# Shaping a minibinder against a DUF3788 protein

A tryptophan, with its broad indole ring, sits on a β-strand of the DUF3788 domain-containing protein from Anaerorhabdus furcosa. It belongs to the site addressed here by a helical minibinder of 67 residues. All structures and effects on binding described below are computed, and none has been measured.

Target sequence: MWNKEDSKQEPSLIDYSEHVRNRNWDKFIEYMMDEYHIKPKFEFSKCCPYGWNISFKKSSRALCRCYPLDGYFIVLVVIGKKEKERFESTLNSFSPYMQELARSTNEGMGQKWLMIEVEDESILADVKQCIKIRNEN

Starting binder sequence: QPPHRGTRAERILAWMLMMADILMDQKEALEQNGDGDGESRKELREMEKWVDDLMDEARKFRKRHQQ

This is the structural model for those sequences.
């Protein structure tokens, strides 16, 4: 059995999927590979030991980072200086969850770090929209 | 019903640790792609301080909420 907190055993995509046990995780991983042609990069946290996660990077720039949890997952998307105006101008098109998350998330270094909790498909649409904004500079 | 959410304290701590991951990612990208000029080095120093401060806050928060 794979242990998410064991840095010595690199996971497979199946290990992540079985840990999360949520079809939306599988849908999201497949979406990122198909839409952006990016291989998932399996990483173990360098800042603190809380385990394996997945990053999707394009041209050295992180589009998102995914944290597998029990029955849901977190997708972290950075809204930086370049993305701020577009994100804010389209905020009304996001779900009420995302609008509240954006309001309650403080900026650091001019960036907003959206830690999006994904459990059902309605929030997955929010994640995809954030990543589109992130990818378009 | 969602299976697990964790307590509010656990969620806040996870947020701090995830922010630290992203800051380290950005720091590494800047180190690899920066021009090596004074502005790039200043930005790296600011990011290092942010990571240190964040890790200190996470340790303090964990200590307060592990009882």
């Amino acid at each position: 059995m794979w242990n998410k907190e064991d840095s010595k055993q690199e996971p497979s995509l199946i290990d992540y999927s079985e840990h999360v046990r949520n079809r939306n995780w599988d849908k999201f991983i497949e979406y990122m590979m198909d839409e952006y042609h990016i291989k998932p990069k399996f990483e173990f946290s360098k800042c603190c030991p809380y385990g394996w996660n997945i990053s999707f990077k394009k041209s050295s720039r992180a589009l998102c980072r995914c944290y597998p949890l029990d029955g849901y997952f977190i997708v972290l998307v950075v809204i930086g200086k370049k993305e701020k105006e577009r994100f804010e101008s389209t905020l009304n098109s996001f779900s009420p969850y995302m609008q509240e998350l954006a309001r309650s998330t403080n900026e650091g270094m001019g960036q907003k770090w959206l830690m999006i909790e994904v459990e059902d498909e309605s929030i997955l649409a929010d994640v995809k929209q954030c990543i589109k904004i992130r990818n378009e500079n | 019903q969602p299976p697990h959410r964790g307590t509010r304290a656990e969620r806040i701590l996870a947020w701090m640790l995830m922010m630290a991951d992203i800051l380290m990612d950005q720091k590494e990208a800047l180190e690899q792609n920066g021009d090596g000029d004074g502005e790039s080095r200043k930005e790296l120093r600011e990011m290092e301080k942010w990571v240190d401060d964040l890790m200190d806050e996470a340790r303090k928060f964990r200590k307060r909420h592990q009882q």

Substitutions are always in the binder. Each design is made from the current lead, initially the starting binder, and compared with it.

## Helix 1 and the charged edge of the site

The first design combines D25→Q and M47→F. D25, on helix 1, forms salt bridges with target K57 and R65 but lies near the like charge of target E43, while M47, on helix 2, has no stable contact. The predicted effect is neutral, and the lead stays. The binder shifts, Q25 hydrogen-bonds to target R65, and F47 finds no lasting partner. Removing the charge may give up attraction and repulsion in similar measure.

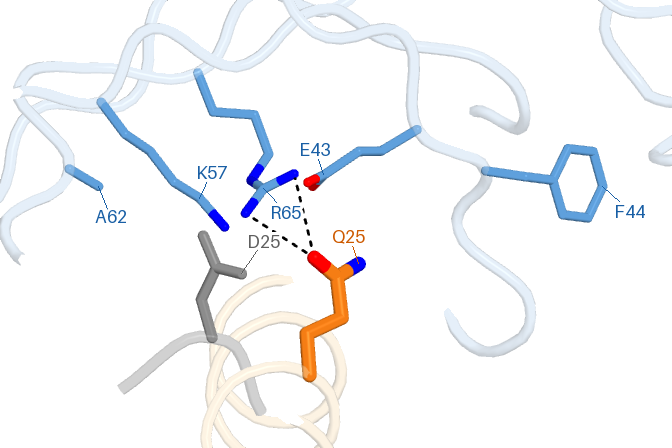
D25→Q near target E43, K57 and R65, with the old side chain in gray, the new one in orange and target residues in blue. Throughout, dashed lines are the polar contacts of just the one model drawn; the discussion ignores those that don't recur across predictions.

Q26→M and E28→Y both lie on helix 1, where Q26 hydrogen-bonds to target Q111 and E28 makes no consistent contact. The calculation shows no preference, so neither is kept. Both new side chains stay free of the target, but the binder moves and its W15 gains contacts with target T105, N106 and the backbone of W113, possibly offsetting the lost bond.

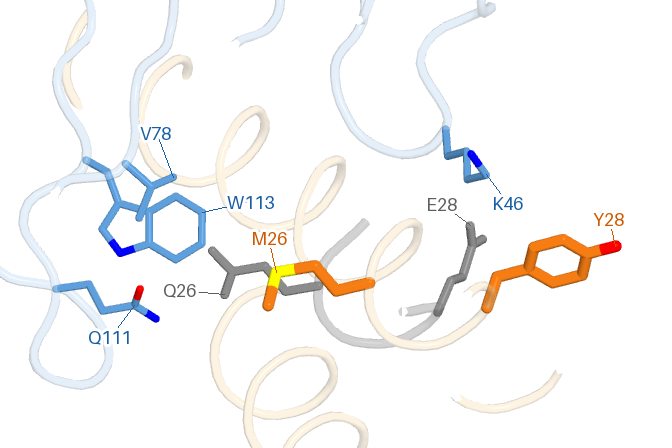
Q26→M and E28→Y, shown with target K46, V78, Q111 and W113.

Next come H4→K and M18→K. H4, in the N-terminal loop, only grazes target Y72, whereas M18, on helix 1, nestles against target Y50, Y67, I74 and M115. The pair is disfavored by the calculation, which finds no reliable binding arrangement. Burying a lysine charge among nonpolar side chains is the likely cost, although H4→K could contribute.

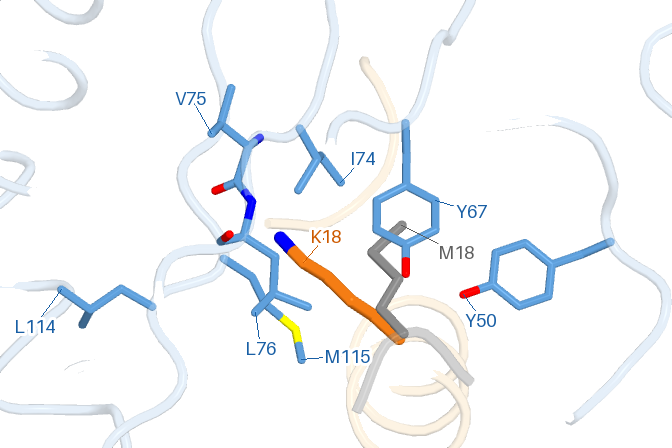
M18→K, with the variant overlaid on the earlier pose, among target Y50, Y67, I74 and M115.

D25→W, made alone, replaces the carboxylate that pairs with target K57 and R65. It is expected to hurt, and the binder can no longer be placed with confidence. Since uncharged glutamine was tolerated here, the bulk of the indole is a more plausible cause than loss of charge alone.

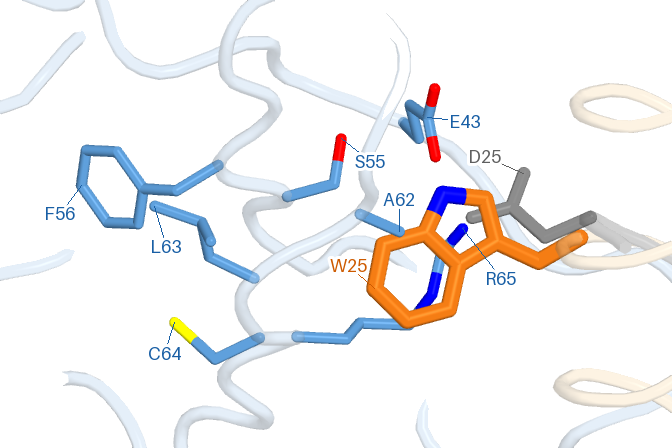
D25→W beside target E43, S55, A62 and R65.

## The middle of the interface and its margins

L23→F and M55→I alter two hydrophobic contacts: L23 of helix 1 rests on target W113, and M55 of helix 2 on target C47. There is no predicted gain or loss, and the lead is retained. Neither replacement keeps a steady contact, so the original pairings appear dispensable in this setting.

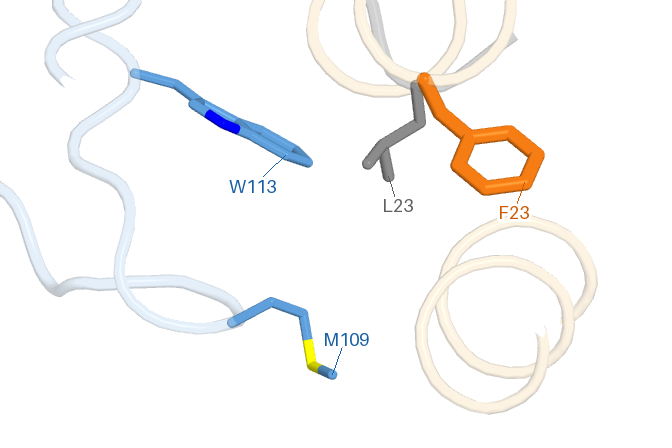
L23→F near target M109 and W113.

M18→K returns, now with N33→D. M18 occupies the patch around target Y67 and I74, and N33, far along helix 1, brushes target S60. The predicted effect is negative, with no dependable pose. M18→K is never tested alone, but the same result with different companions points to the lysine.

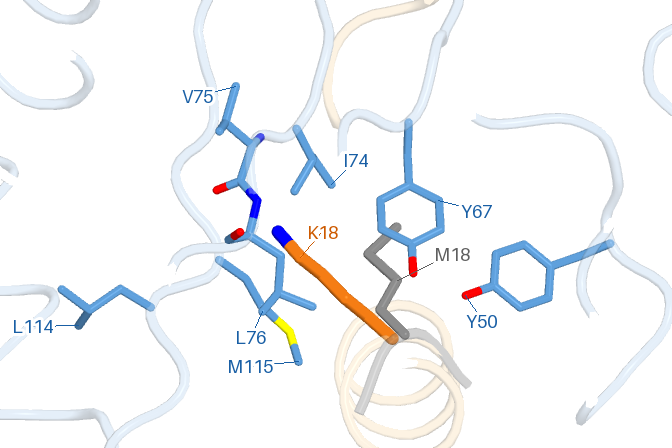
M18→K superimposed on the earlier pose, facing target Y50, Y67, I74 and M115.

L17→F and D21→Y put aromatic rings on neighboring turns of helix 1. L17 lies against target C48, while D21 hydrogen-bonds to target S45 and Y67 and touches R65. The result is a predicted loss, and the complex is left poorly defined. Either ring could crowd the interface, and tyrosine also removes the carboxylate.

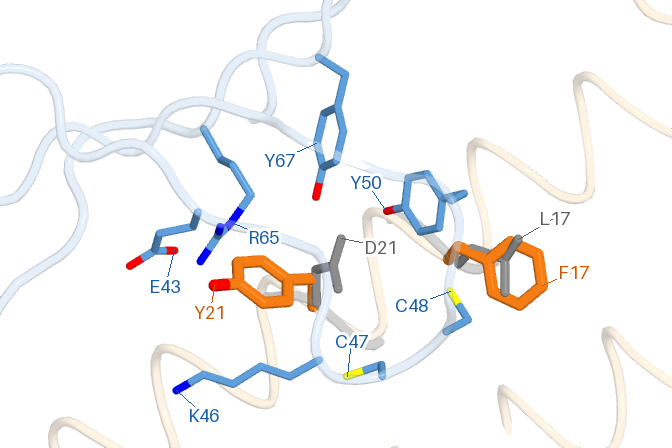
D21→Y and L17→F, laid onto the earlier pose, near target C47, C48, R65 and Y67.

D21→A alone removes the group bonded to target S45 and Y67 without adding bulk. It is disfavored by the calculation, and again no convincing pose emerges. Alanine suits a helix and is unlikely to clash, so the aspartate itself seems to matter.

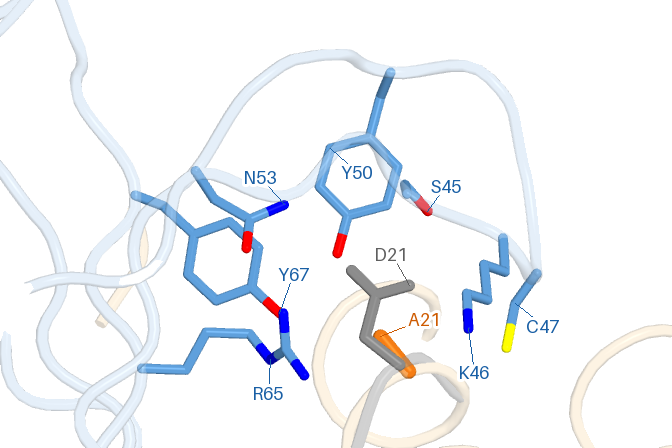
D21→A placed on the earlier pose, with target S45, N53, R65 and Y67.

E46→Q neutralizes a helix 2 residue that only just reaches target M109. The predicted effect is negligible, and the substitution is set aside. Q46 has no persistent contact, as befits a marginal position, though a few contacts elsewhere rearrange.

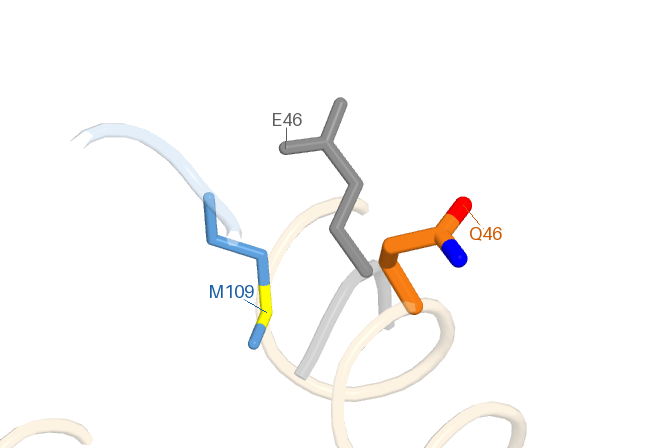
E46→Q near target M109.

P2→V is then paired with D21→A. P2, in the N-terminal loop, has no regular partner, and D21 bonds to target S45 and Y67. This design is expected to hurt and yields no trustworthy pose. D21→A alone suffices to explain that, and the valine offers no rescue.

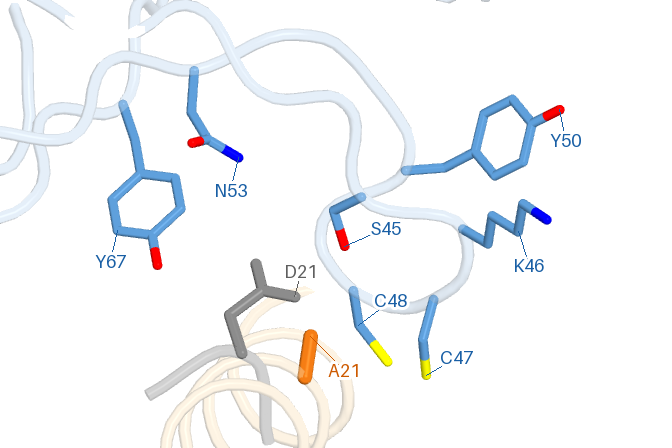
D21→A beside target S45, C47 and Y67.

D21→N and L23→I are conservative substitutions, at the aspartate bonded to target S45 and Y67 and the leucine resting on target W113. The calculation disfavors them, leaving the binder's placement uncertain. Asparagine keeps aspartate's shape without its charge, so the charge may be what position 21 needs, although the isoleucine's part cannot be separated.

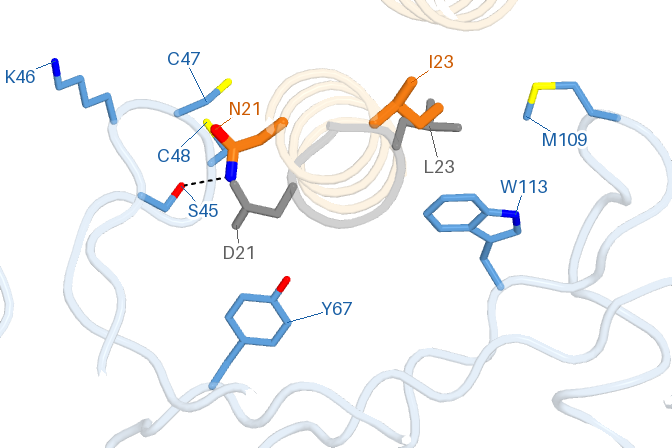
D21→N and L23→I, shown with target S45, Y67, M109 and W113.

H4→D and M24→T change the loop histidine that skims target Y72 and a helix 1 methionine lying on target C47. They are expected neither to help nor to hurt, so the starting binder remains the lead. Both new residues lack stable contacts. New packing of binder R5, L17 and I22 on target Y72, P49 and W113, respectively, may compensate.

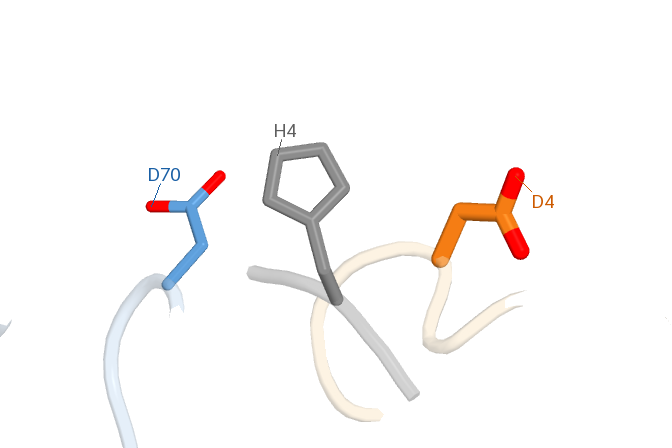
H4→D near target D70.

## The strand-facing side of helix 1 and the N-terminal loop

M19→K and D25→E come together. M19 lies across target W113 and M115, and D25 pairs with target K57 and R65, close to E43. The predicted gain is large, and this design becomes the current lead.

Both new residues keep their predecessors' partners. Binder R5 gains packing on target Y72 and binder W15 on target E117, while binder D21 exchanges its hydrogen bonds for contact with target K46. Lysine's methylene groups can cover a nonpolar surface while its charge stays in water, and glutamate's extra reach may improve the salt bridges. The contacts do not explain the size of the gain, however, and neither substitution can be credited alone.

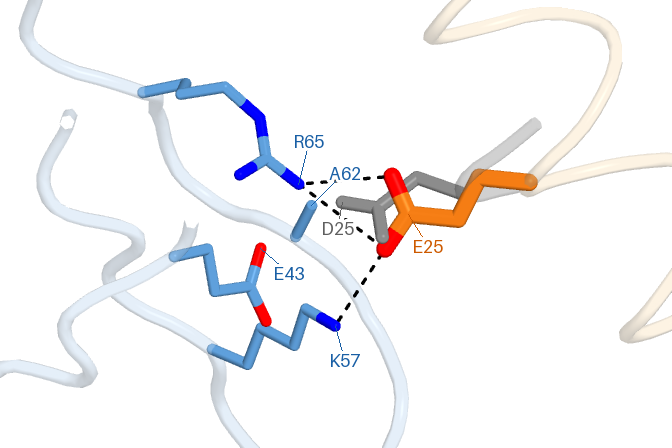
D25→E among target E43, K57, A62 and R65.

On this lead, M16→L and I22→L are made in helix 1. M16 has no steady partner, whereas I22 meets target R65, L76 and W113. A predicted loss follows, and both are dropped. L22 keeps target L76 and W113 but loses R65, and L16 remains unengaged. Moving the side-chain branch at position 22 may spoil the fit, though an effect of L16 is not excluded.

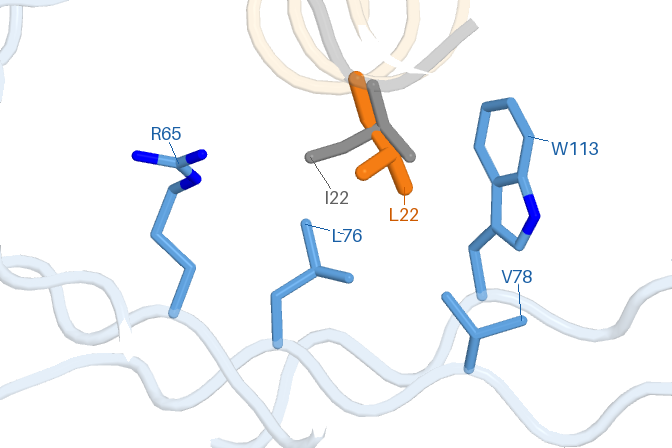
I22→L against target R65, L76, V78 and W113.

R5→H and R11→W replace two arginines. R5, in the loop, lies on target Y72 and forms salt bridges with target E117 and E119, and R11, on helix 1, also pairs with E117. The predicted effect is strongly negative. The binder shifts, H5 makes a hydrogen bond to target E119, and W11 settles on target L101 and M115. These contacts apparently cannot replace charge pairing with the acidic patch, although the share of each arginine is unknown.

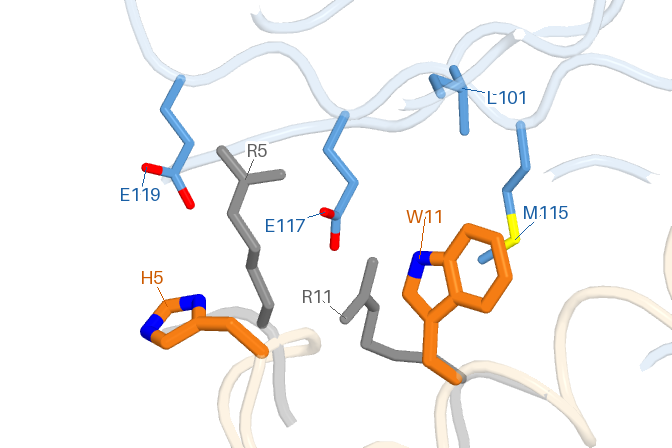
R5→H and R11→W, with the old binder overlaid on the new pose, near target L101, M115, E117 and E119.

## Around the target's cysteines and W113

L17→G and W50→F both shrink a side chain. L17, on helix 1, contacts target C47 and C48, and W50, on helix 2, contacts target G108 and M109. The pair is favored by the calculation and joins M19→K and D25→E in a new lead.

G17 only brushes the target's cysteine loop, and F50 packs against target M109 and W113. Binder A20 now reaches target C47, and binder D21 regains its bond to target S45, though binder W15 and M18 lose some packing. Glycine usually destabilizes a helix, but less bulk at either position may let the binder seat better.

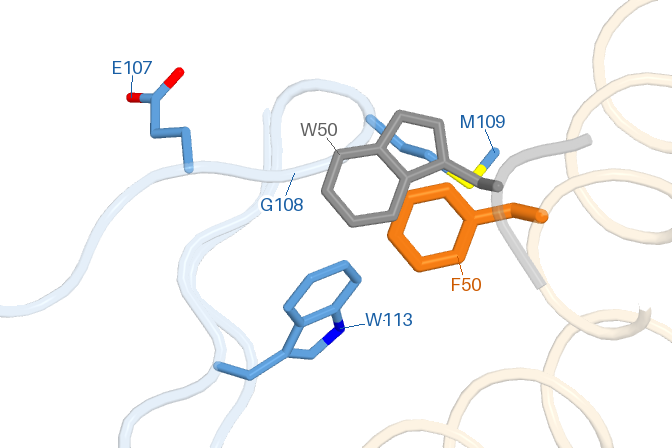
W50→F beside target G108, M109 and W113.

I22→V and A29→P follow, both in helix 1. I22 now rests on target L76 and V78, and A29 lightly touches target S60. The combination is expected to hurt and is not carried forward. V22 keeps both partners and adds target W113, while P29 has no lasting contact, so lost packing is a poor explanation. Proline, which lacks a backbone NH, may disturb the helix, but valine is not tested alone.

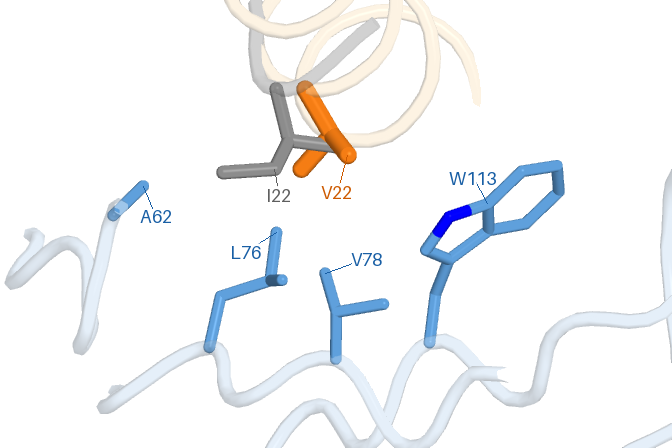
I22→V near target A62, L76, V78 and W113.

L23→V alone shortens the helix 1 side chain that lies on target W113. It is expected to help, and it is kept. V23 contacts both target M109 and W113, and binder I22 also reaches W113, while binder M47 leaves target M109. A compact side chain seems to fit this corner better, consistent with the larger phenylalanine finding no stable contact earlier.

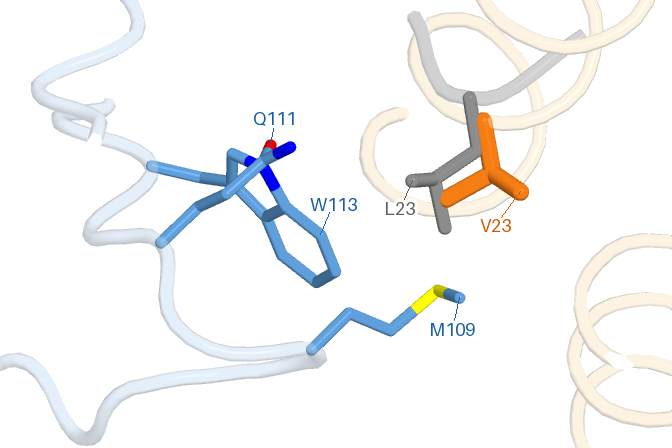
L23→V with target M109, Q111 and W113.

## What the target wants

The best design carries L17→G, M19→K, L23→V, D25→E and W50→F. Its interface is modelled with confidence, and its predicted gain over the starting binder is large.

Final binder sequence: QPPHRGTRAERILAWMGMKADIVMEQKEALEQNGDGDGESRKELREMEKFVDDLMDEARKFRKRHQQ

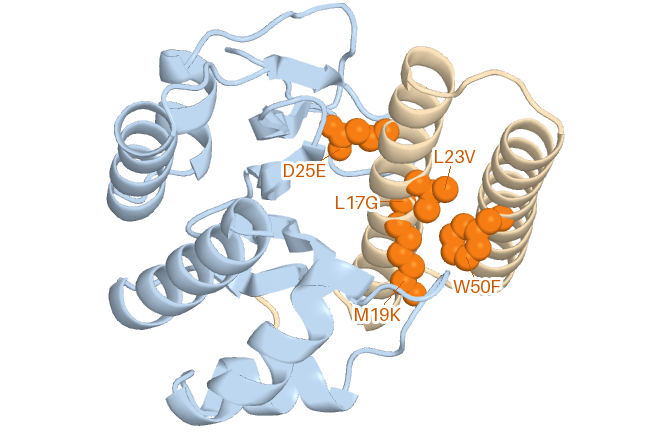
The final complex, with the target in pale blue, the binder in pale orange and side chains that differ from the start as orange spheres.

The predictions favor a hydrophobic center on helix 1. Binder M18 fills the patch formed by target Y50, Y67, I74 and M115, and binder I22 covers target L76, V78 and W113. Around target M109 and W113, moderate size is preferred, with valine at binder position 23 and phenylalanine at 50, the latter tested only with glycine at 17. A long side chain at binder position 19, lysine in the best design, spans target W113 and M115.

Around this center, the predictions favor complementary polar groups. Binder position 21 calls for aspartate, which bonds to target S45 and Y67 in the final model, although those bonds come and go among the leads. Glutamate at binder position 25, introduced with K19, pairs with target R65. The arginines at binder positions 5 and 11 are best kept near target E117 and E119.

The calculations argue against lysine at binder position 18, replacing D21, tryptophan at 25 and removing both arginines together. With less certainty, they also discourage leucine at 22 and proline at 29.